The target was a type II toxin-antitoxin system RelE/ParE family toxin from Oxalobacteraceae: MARLVVLKSAAADFKELRSDFQARHAAAPCEQFTSDFRQLFADLKAYPDGGAPIEAARDLGLDVRQRLCHDIRVVYHHDRAHGIVYIRMFLPTRRDFLSHLTARILRPDF

The starting binder was a nanobody of 120 residues: DVQLVESGGGLVQAGGSLRLSCAASGFTVSTSIMYWGRQAPGKGREWVSGILGPEGITAYASSVKGRFTISRDNAKNTLYLQMNNLKPEDTALYYCAKAESYYTGEPDYWGQGTQVTVSS

In silico complex, binder last:
Amino acid sequence: MARLVVLKSAAADFKELRSDFQARHAAAPCEQFTSDFRQLFADLKAYPDGGAPIEAARDLGLDVRQRLCHDIRVVYHHDRAHGIVYIRMFLPTRRDFLSHLTARILRPDF
Amino acid sequence: DVQLVESGGGLVQAGGSLRLSCAASGFTVSTSIMYWGRQAPGKGREWVSGILGPEGITAYASSVKGRFTISRDNAKNTLYLQMNNLKPEDTALYYCAKAESYYTGEPDYWGQGTQVTVSS
């Protein structure tokens, strides 16, 4: 199984999205939301290449894949050489993906 | 082997200008994710500017926007930072950095840096 690493900026994404979900839903749907993402992370550790490559990102020179869960795009990279899955971004599917990915990449954690 | 060598730093009066260069080897600047960063004495590293992909999409820290310009010369495989209207708070060691195409959230390679000192 691959090791899974959630980048600091991605963890912040998820915290915000979960908080927004909790503001609009009762406890049981919120528990299911958390459970579904936990399962998605387990799936990525077992099958790192299971997410679809993002062709538009490849045109920008970026090697990233995606999975969808609760209308949220989970953007990740599979480092095959080291057996690591890096979760890079969580983004609602309604948002402009390329502009947000580009902004995230241009301003890294230093 | 990836190498990044900065030059063009120096002592300049407030309001002045400098152009920093980053000569790159071991990869192609025009298709890479590259950055300028700086580190003032006793402080952590600070992102200044970035440039992405063949189209050259750029971004800047708010503290330098409108005064600094990131660019590159693909024929010379060199990254530049044009710094105008310099202020004493711009005093720092400036370095270029490169990230791998798979994007790890942090730069993977850094140069040694070039010192910029802005006097009042």
């Amino acid at each position: 199984m691959a090791r899974l690493v959630v980048l600091k900026s991605a963890a912040a994404d998820f915290k915000e999205l979960r908080s927004d979900f909790q503001a609009r839903h009762a406890a049981a749907p919120c528990e299911q939301f958390t459970s579904d993402f936990r399962q998605l992370f387990a799936d990525l550790k077992a099958y790192p290449d299971g997410g679809a490559p993002i062709e538009a990102a490849r045109d920008l020179g970026l090697d990233v894949r995606q999975r969808l869960c609760h209308d949220i795009r989970v953007v990740y990279h599979h480092d095959r050489a080291h057996g690591i899955v890096y979760i890079r971004m969580f983004l609602p599917t309604r948002r402009d993906f390329l502009s947000h990915l580009t902004a995230r990449i241009l301003r890294p954690d230093f | 082997d990836v190498q990044l060598v900065e030059s063009g730093g120096g002592l300049v009066q407030a309001g002045g200008s400098l152009r920093l260069s980053c000569a790159a080897s071991g990869f192609t600047v025009s298709t890479s994710i590259m950055y300028w960063g700086r580190q003032a004495p006793g402080k952590g590293r600070e992102w200044v500017s970035g440039i992405l992909g063949p189209e050259g999409i750029t971004a800047y820290a708010s503290s330098v926007k409108g005064r600094f310009t990131i660019s590159r010369d693909n024929a010379k495989n060199t990254l530049y930072l044009q710094m105008n209207n310099l202020k004493p708070e711009d005093t720092a060691l400036y370095y270029c950095a490169k990230a791998e195409s798979y994007y790890t959230g942090e730069p993977d390679y850094w140069g040694q840096g070039t010192q910029v000192t802005v006097s009042s």

The site centred on the target's C-terminal end, where a helix bearing Thr102, Ile105 and Leu106 ran into a tail from Arg107 to Phe110. The nanobody covered this largely hydrophobic stretch with its three CDR loops and framework residues such as Trp47. Numbering is sequential along each chain and follows no antibody scheme.

All structures and outcomes here were computed by prediction, not measured. Each round altered the best design so far, called the template, and was compared with it.

## Round 1: Y35I

The predicted effect of Y35I on affinity was detrimental. In the template, Tyr35 of CDR1 formed a hydrogen bond to the backbone of target Ile105 and lay against target Leu106, Pro108 and Phe110. Isoleucine is shorter and has no hydroxyl, so it probably could not do both jobs, although the variant could not be placed reliably on the target. Tyr35 was kept.

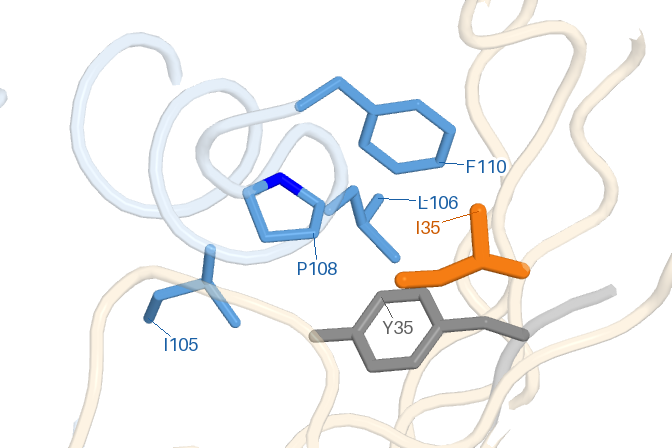
Y35I near target Ile105, Leu106, Pro108 and Phe110, with the old side chain gray, the new one orange and target residues blue. The close-ups each come from a single predicted structure, whose polar contacts are dashed; the description keeps to bonds found in a majority of the models.

## Round 2: A59V and G105I

Together, A59V and G105I were predicted to destabilize the complex greatly. Ala59 of CDR2 had touched target Leu106, while Gly105 of CDR3 had shared a backbone-to-backbone hydrogen bond with target Asp109. Glycine allows a close approach that a branched side chain might obstruct, but the model gave no dependable arrangement, and neither change was tested alone. Both were discarded.

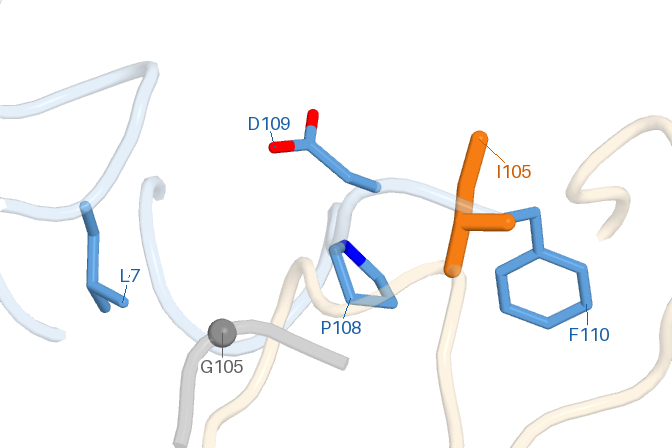
G105I, with the variant laid onto the earlier design's pose, near target Leu7, Pro108, Asp109 and Phe110.

## Round 3: Y35L

With Y35L in place, the binder was predicted to underperform the template. Its position on the target was uncertain. Leucine branches differently from isoleucine, yet fared similarly, which suggested that hydrophobic character alone could not replace the tyrosine's ring and its hydrogen bond to target Ile105. The template stood.

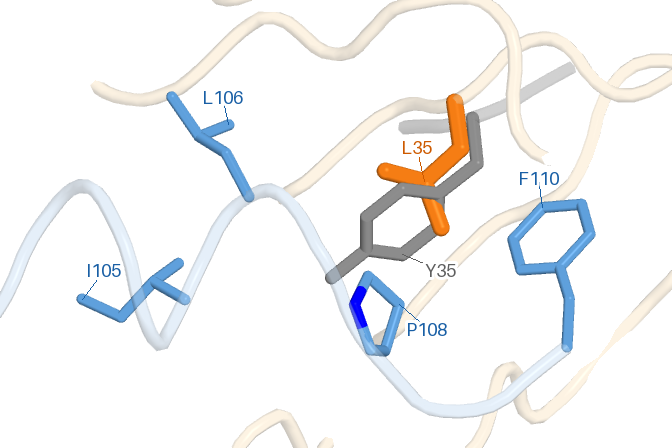
Y35L beside target Ile105, Leu106, Pro108 and Phe110.

## Round 4: Y103I

Following Y103I, the modelled complex was less stable. Tyr103 of CDR3 had only grazed target Arg88, and the variant yielded no trustworthy structure, so the contacts did not explain the loss. Tyr103 was retained.

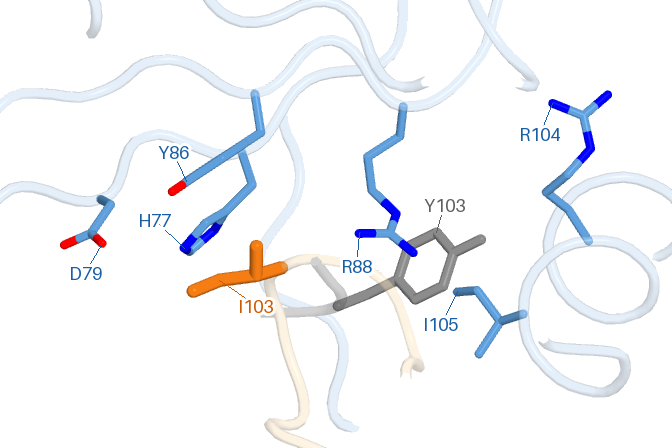
Y103I with target His77, Asp79, Tyr86 and Arg88.

## Round 5: Y102L

Y102L had essentially no expected effect on affinity. Tyr102 of CDR3 had used its backbone to hydrogen bond with target Arg88. The leucine variant lost that bond but rested on target Leu62, while binder Tyr103 gained contact with target Asp63 and Val64, including a hydrogen bond to the Asp63 backbone. Gains and losses may have cancelled, and the change was not adopted.

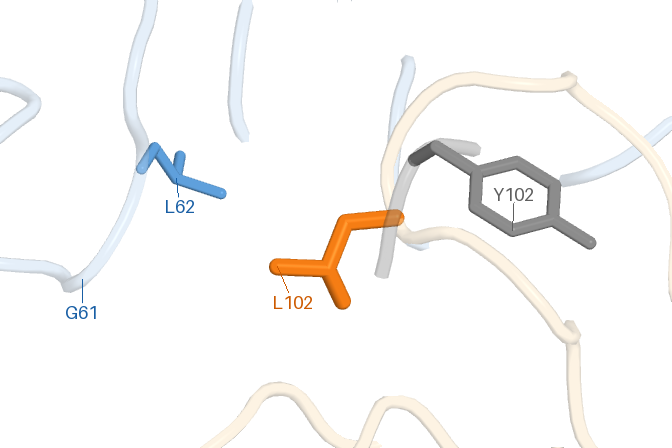
Y102L, with the old binder laid onto the new pose, near target Gly61 and Leu62.

## Round 6: I33L and Y102F

The pair I33L and Y102F left the computed stability of the complex about unchanged. Leu33 in CDR1 met target Ile105 just as isoleucine had. Binder Phe102 kept the backbone bond to target Arg88 and reached target Leu62 and Ile105, and binder Tyr103 again engaged target Asp63 and Val64. Additional contacts were thus no guarantee of a better prediction. Neither change was carried forward.

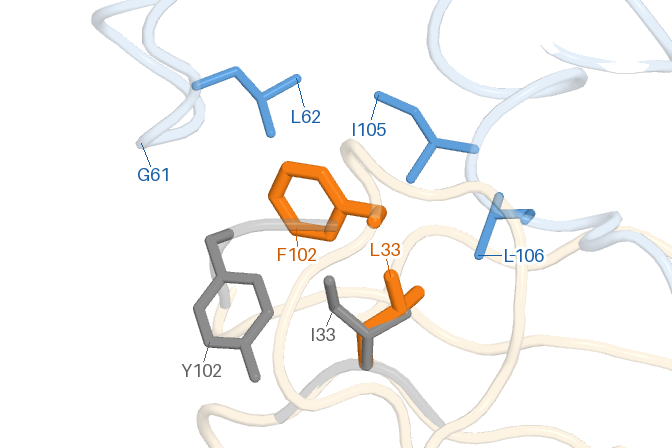
Y102F and I33L, with the old binder laid onto the new pose, near target Leu62, Ile105 and Leu106.

## Round 7: Y102W and E106K

With Y102W and E106K in place, the binder outperformed the template in the prediction. Trp102 preserved the backbone bond to target Arg88 and spread its indole across target Leu62, Val64, Arg88, Leu101 and Ile105. Binder Tyr103 also gained contacts with target Asp63 and Val64.

Further along CDR3, Lys106 lay against target Asp109 as the glutamate had, but now offered an opposite charge. Both the broader hydrophobic contact and the charge reversal were plausible contributors, and this round could not separate them. The double variant became the template.

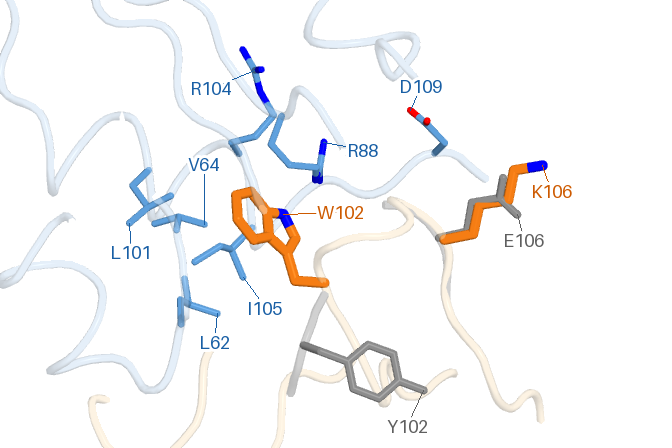
Y102W and E106K, with the old binder laid onto the new pose, among target Leu62, Val64, Arg88, Leu101, Ile105 and Asp109.

## Round 8: I57T

Following I57T, the complex was predicted to be about equally stable. Ile57 of CDR2 had touched both Thr102 and Leu106 on the target helix, whereas the smaller, more polar threonine reached only Thr102. The lost contact seemed dispensable, perhaps because several other binder residues surrounded target Leu106. The template kept Ile57.

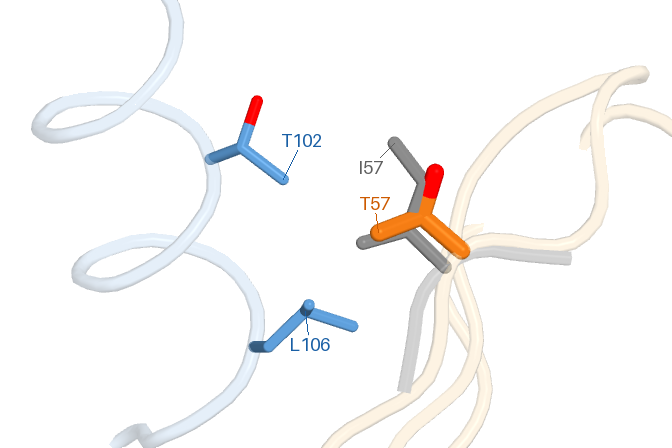
I57T beside target Thr102 and Leu106.

## Round 9: A59L

No appreciable effect on affinity was predicted for A59L. The larger CDR2 side chain maintained contact with target Leu106 and extended to target Ala103. This tolerance of bulk hinted that G105I had been the more damaging change in round 2, although valine has a different shape and the template had since changed. Ala59 remained.

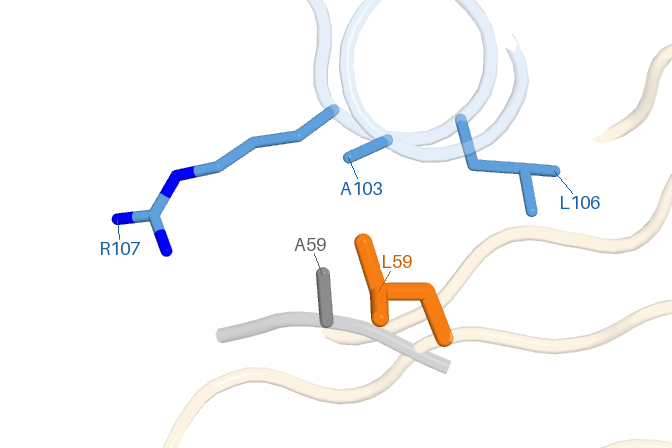
A59L near target Ala103, Leu106 and Arg107.

## Round 10: L52F

L52F left the modelled complex about as stable as before. Leu52 of CDR2 had sat against target Thr102, Ile105 and Leu106. Phenylalanine held the latter two and exchanged Thr102 for target Leu60, so the rigid ring appeared to shift the contact without improving it. The change was set aside.

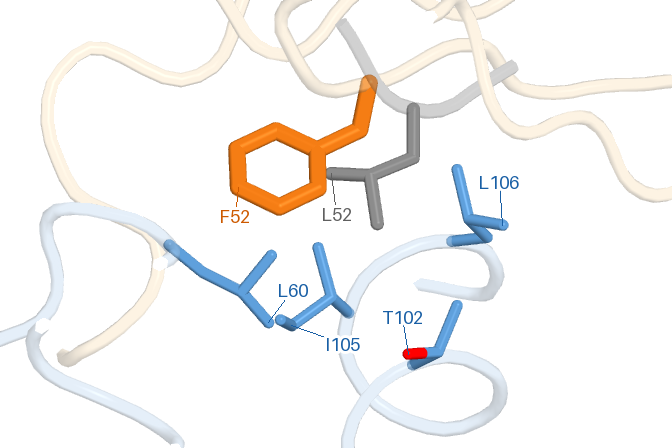
L52F among target Leu60, Thr102, Ile105 and Leu106.

## Round 11: Y35L

With Y35L introduced into the current template, the binder was predicted to fall behind it. This time the structure could be interpreted. Leu35 still touched target Leu106 and Pro108, but lost the hydrogen bond to target Ile105 and the contact with target Phe110. Binder Tyr103 also ceased to pack against target Asp63.

All three tests at position 35 were consistent with a need for tyrosine's reach and hydroxyl, which can satisfy a backbone polar group amid hydrophobic surroundings. Tyr35 stayed.

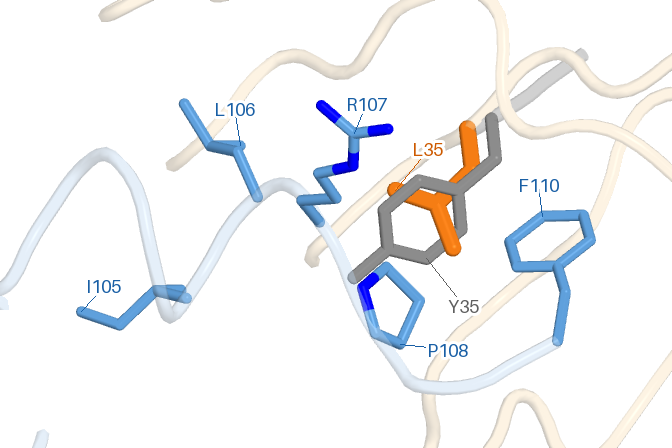
Y35L against target Ile105, Leu106, Arg107, Pro108 and Phe110.

## Round 12: E55R

Following E55R, computed stability was much the same. Glu55 of CDR2 had merely brushed target Leu60, and arginine found no lasting partner, as might be expected at the rim of an interface. Binder Tyr103 lost its packing against target Asp63 and Val64 without evident cost. The template was unchanged.

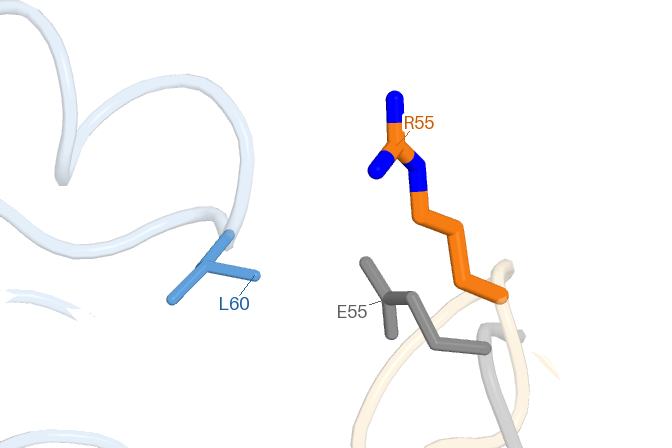
E55R near target Leu60.

## Round 13: L52M

The predicted effect of L52M on affinity was beneficial. Methionine retained the leucine's contacts with target Thr102, Ile105 and Leu106 and also reached target Leu62. Its flexible, unbranched chain may have followed the helix surface better than either leucine or phenylalanine. The gain came even though binder Trp102 lost touch with target Leu101, and binder Tyr103 with target Val64. Met52 entered the template.

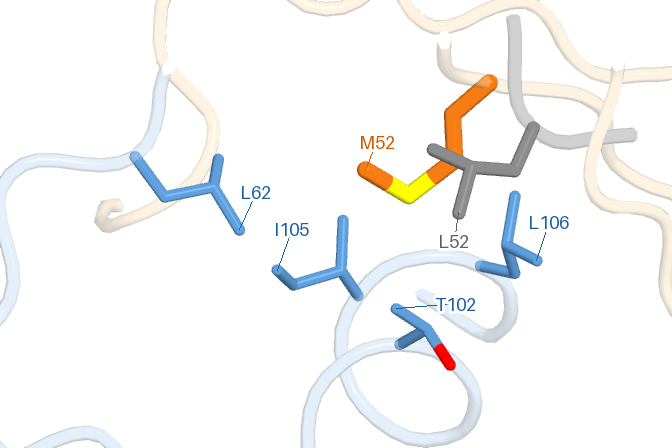
L52M among target Leu62, Thr102, Ile105 and Leu106.

## Round 14: S101H

S101H was predicted to stabilize the complex greatly. Neither serine nor histidine at this CDR3 position made a persistent contact with the target, so direct interactions did not explain the result. The adjacent Trp102 regained its contact with target Leu101, raising the possibility that histidine helped to shape the loop and present the indole. His101 was carried forward.

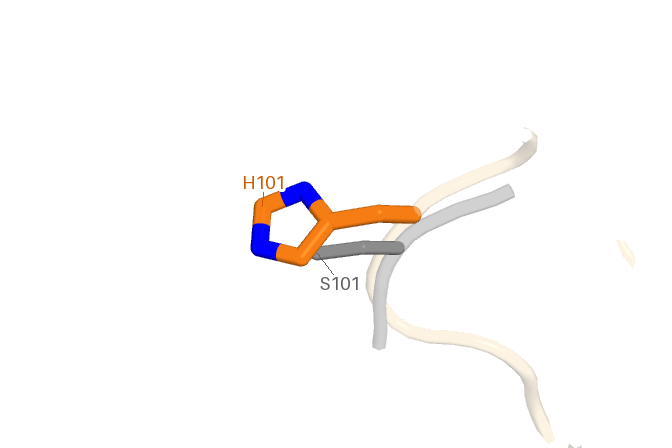
S101H, with no target residue close enough to be drawn.

## Round 15: W102F

With W102F in place, the binder fell far below the template in the prediction. Phe102 retained the backbone bond to target Arg88 and still met target Leu62, Val64, Arg88 and Ile105, but it no longer reached target His77 or Leu101. This single change isolated the value of tryptophan, whose fused rings apparently spanned a patch too wide for one ring. Trp102 was kept.

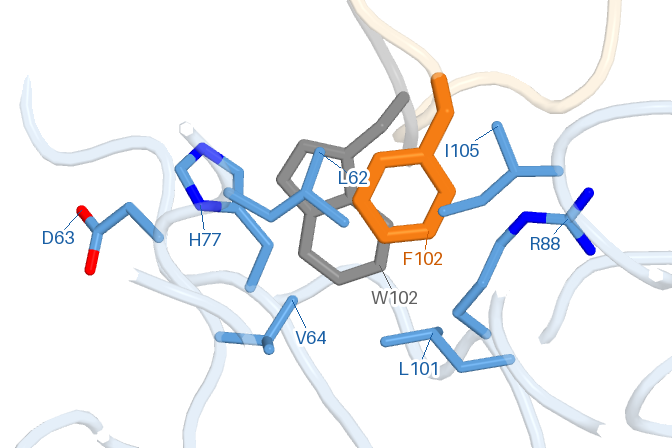
W102F among target Leu62, Val64, His77, Arg88, Leu101 and Ile105.

## Round 16: M52L and W102Y

Following M52L and W102Y, which restored two starting residues, the modelled complex was far less stable. Binder Leu52 lacked the methionine's contact with target Ile105. Binder Tyr102 formed hydrogen bonds to target His77 and the backbone of target Asp63, but lost the bond to target Arg88 and packed against only Leu62 and Ile105 of the target. Binder Tyr103 gained a contact with target Asp79.

The new polar interactions seemed a poor exchange for the indole's broad coverage. That reading agreed with round 15, though the loss could not be apportioned between the two changes. Both were rejected.

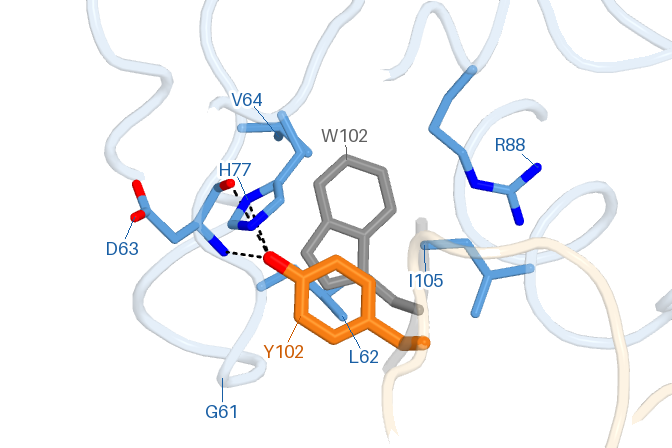
W102Y among target Leu62, Asp63, Val64, His77, Arg88 and Ile105.

## Round 17: I57Y

I57Y was expected to have little or no effect on affinity. The tyrosine in CDR2 stayed against target Thr102 and traded target Leu106 for Leu60. Since a small polar residue and a large aromatic one had both matched isoleucine, this position appeared permissive. Ile57 was retained.

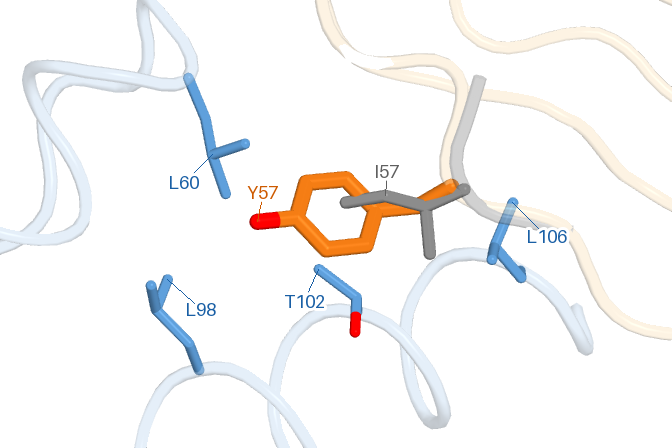
I57Y near target Leu60, Leu98, Thr102 and Leu106.

## The resulting design

The best design was the template established in round 14, which carried L52M, S101H, Y102W and E106K. It was predicted to bind far better than the starting nanobody, and its interface was modelled with confidence.

Its sequence was: DVQLVESGGGLVQAGGSLRLSCAASGFTVSTSIMYWGRQAPGKGREWVSGIMGPEGITAYASSVKGRFTISRDNAKNTLYLQMNNLKPEDTALYYCAKAEHWYTGKPDYWGQGTQVTVSS

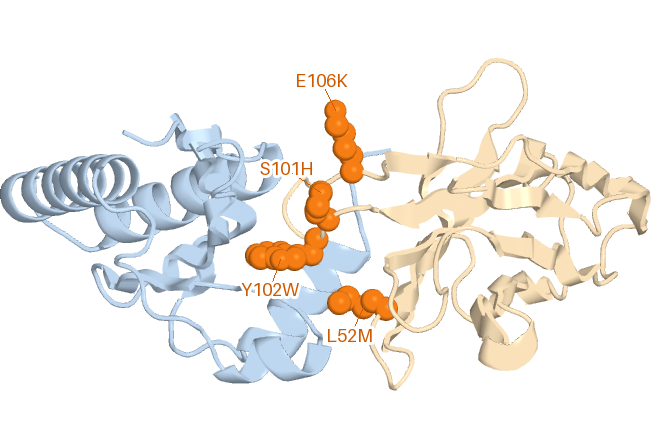
The whole final complex, with the target pale blue, the binder pale orange and the side chains that differ from the start as orange spheres.

## What the target asked of a binder

The predictions favored two aromatic anchors. Binder Tyr35 combined a hydrogen bond to the target backbone with packing where the helix met the tail, and binder Trp102 covered the patch formed by target Leu62, Val64, His77, Arg88, Leu101 and Ile105. They also favored a flexible hydrophobic methionine at binder position 52 and histidine at 101, the latter probably acting indirectly. Binder Lys106 suited the charge of target Asp109, but it was never tested alone and was not among the final contacts.

Around these anchors, binder Trp47, Pro107 and Trp110 enclosed the target's tail, binder Gly105 bonded to the backbone of target Asp109, and binder Tyr103 lay against target His77 and Tyr86. Binder positions 55, 57 and 59 tolerated the replacements tried without gaining from them. The predictions argued against aliphatic substitutes for Tyr35, isoleucine in place of Tyr103, smaller rings in place of Trp102, and branched side chains introduced together at 59 and 105.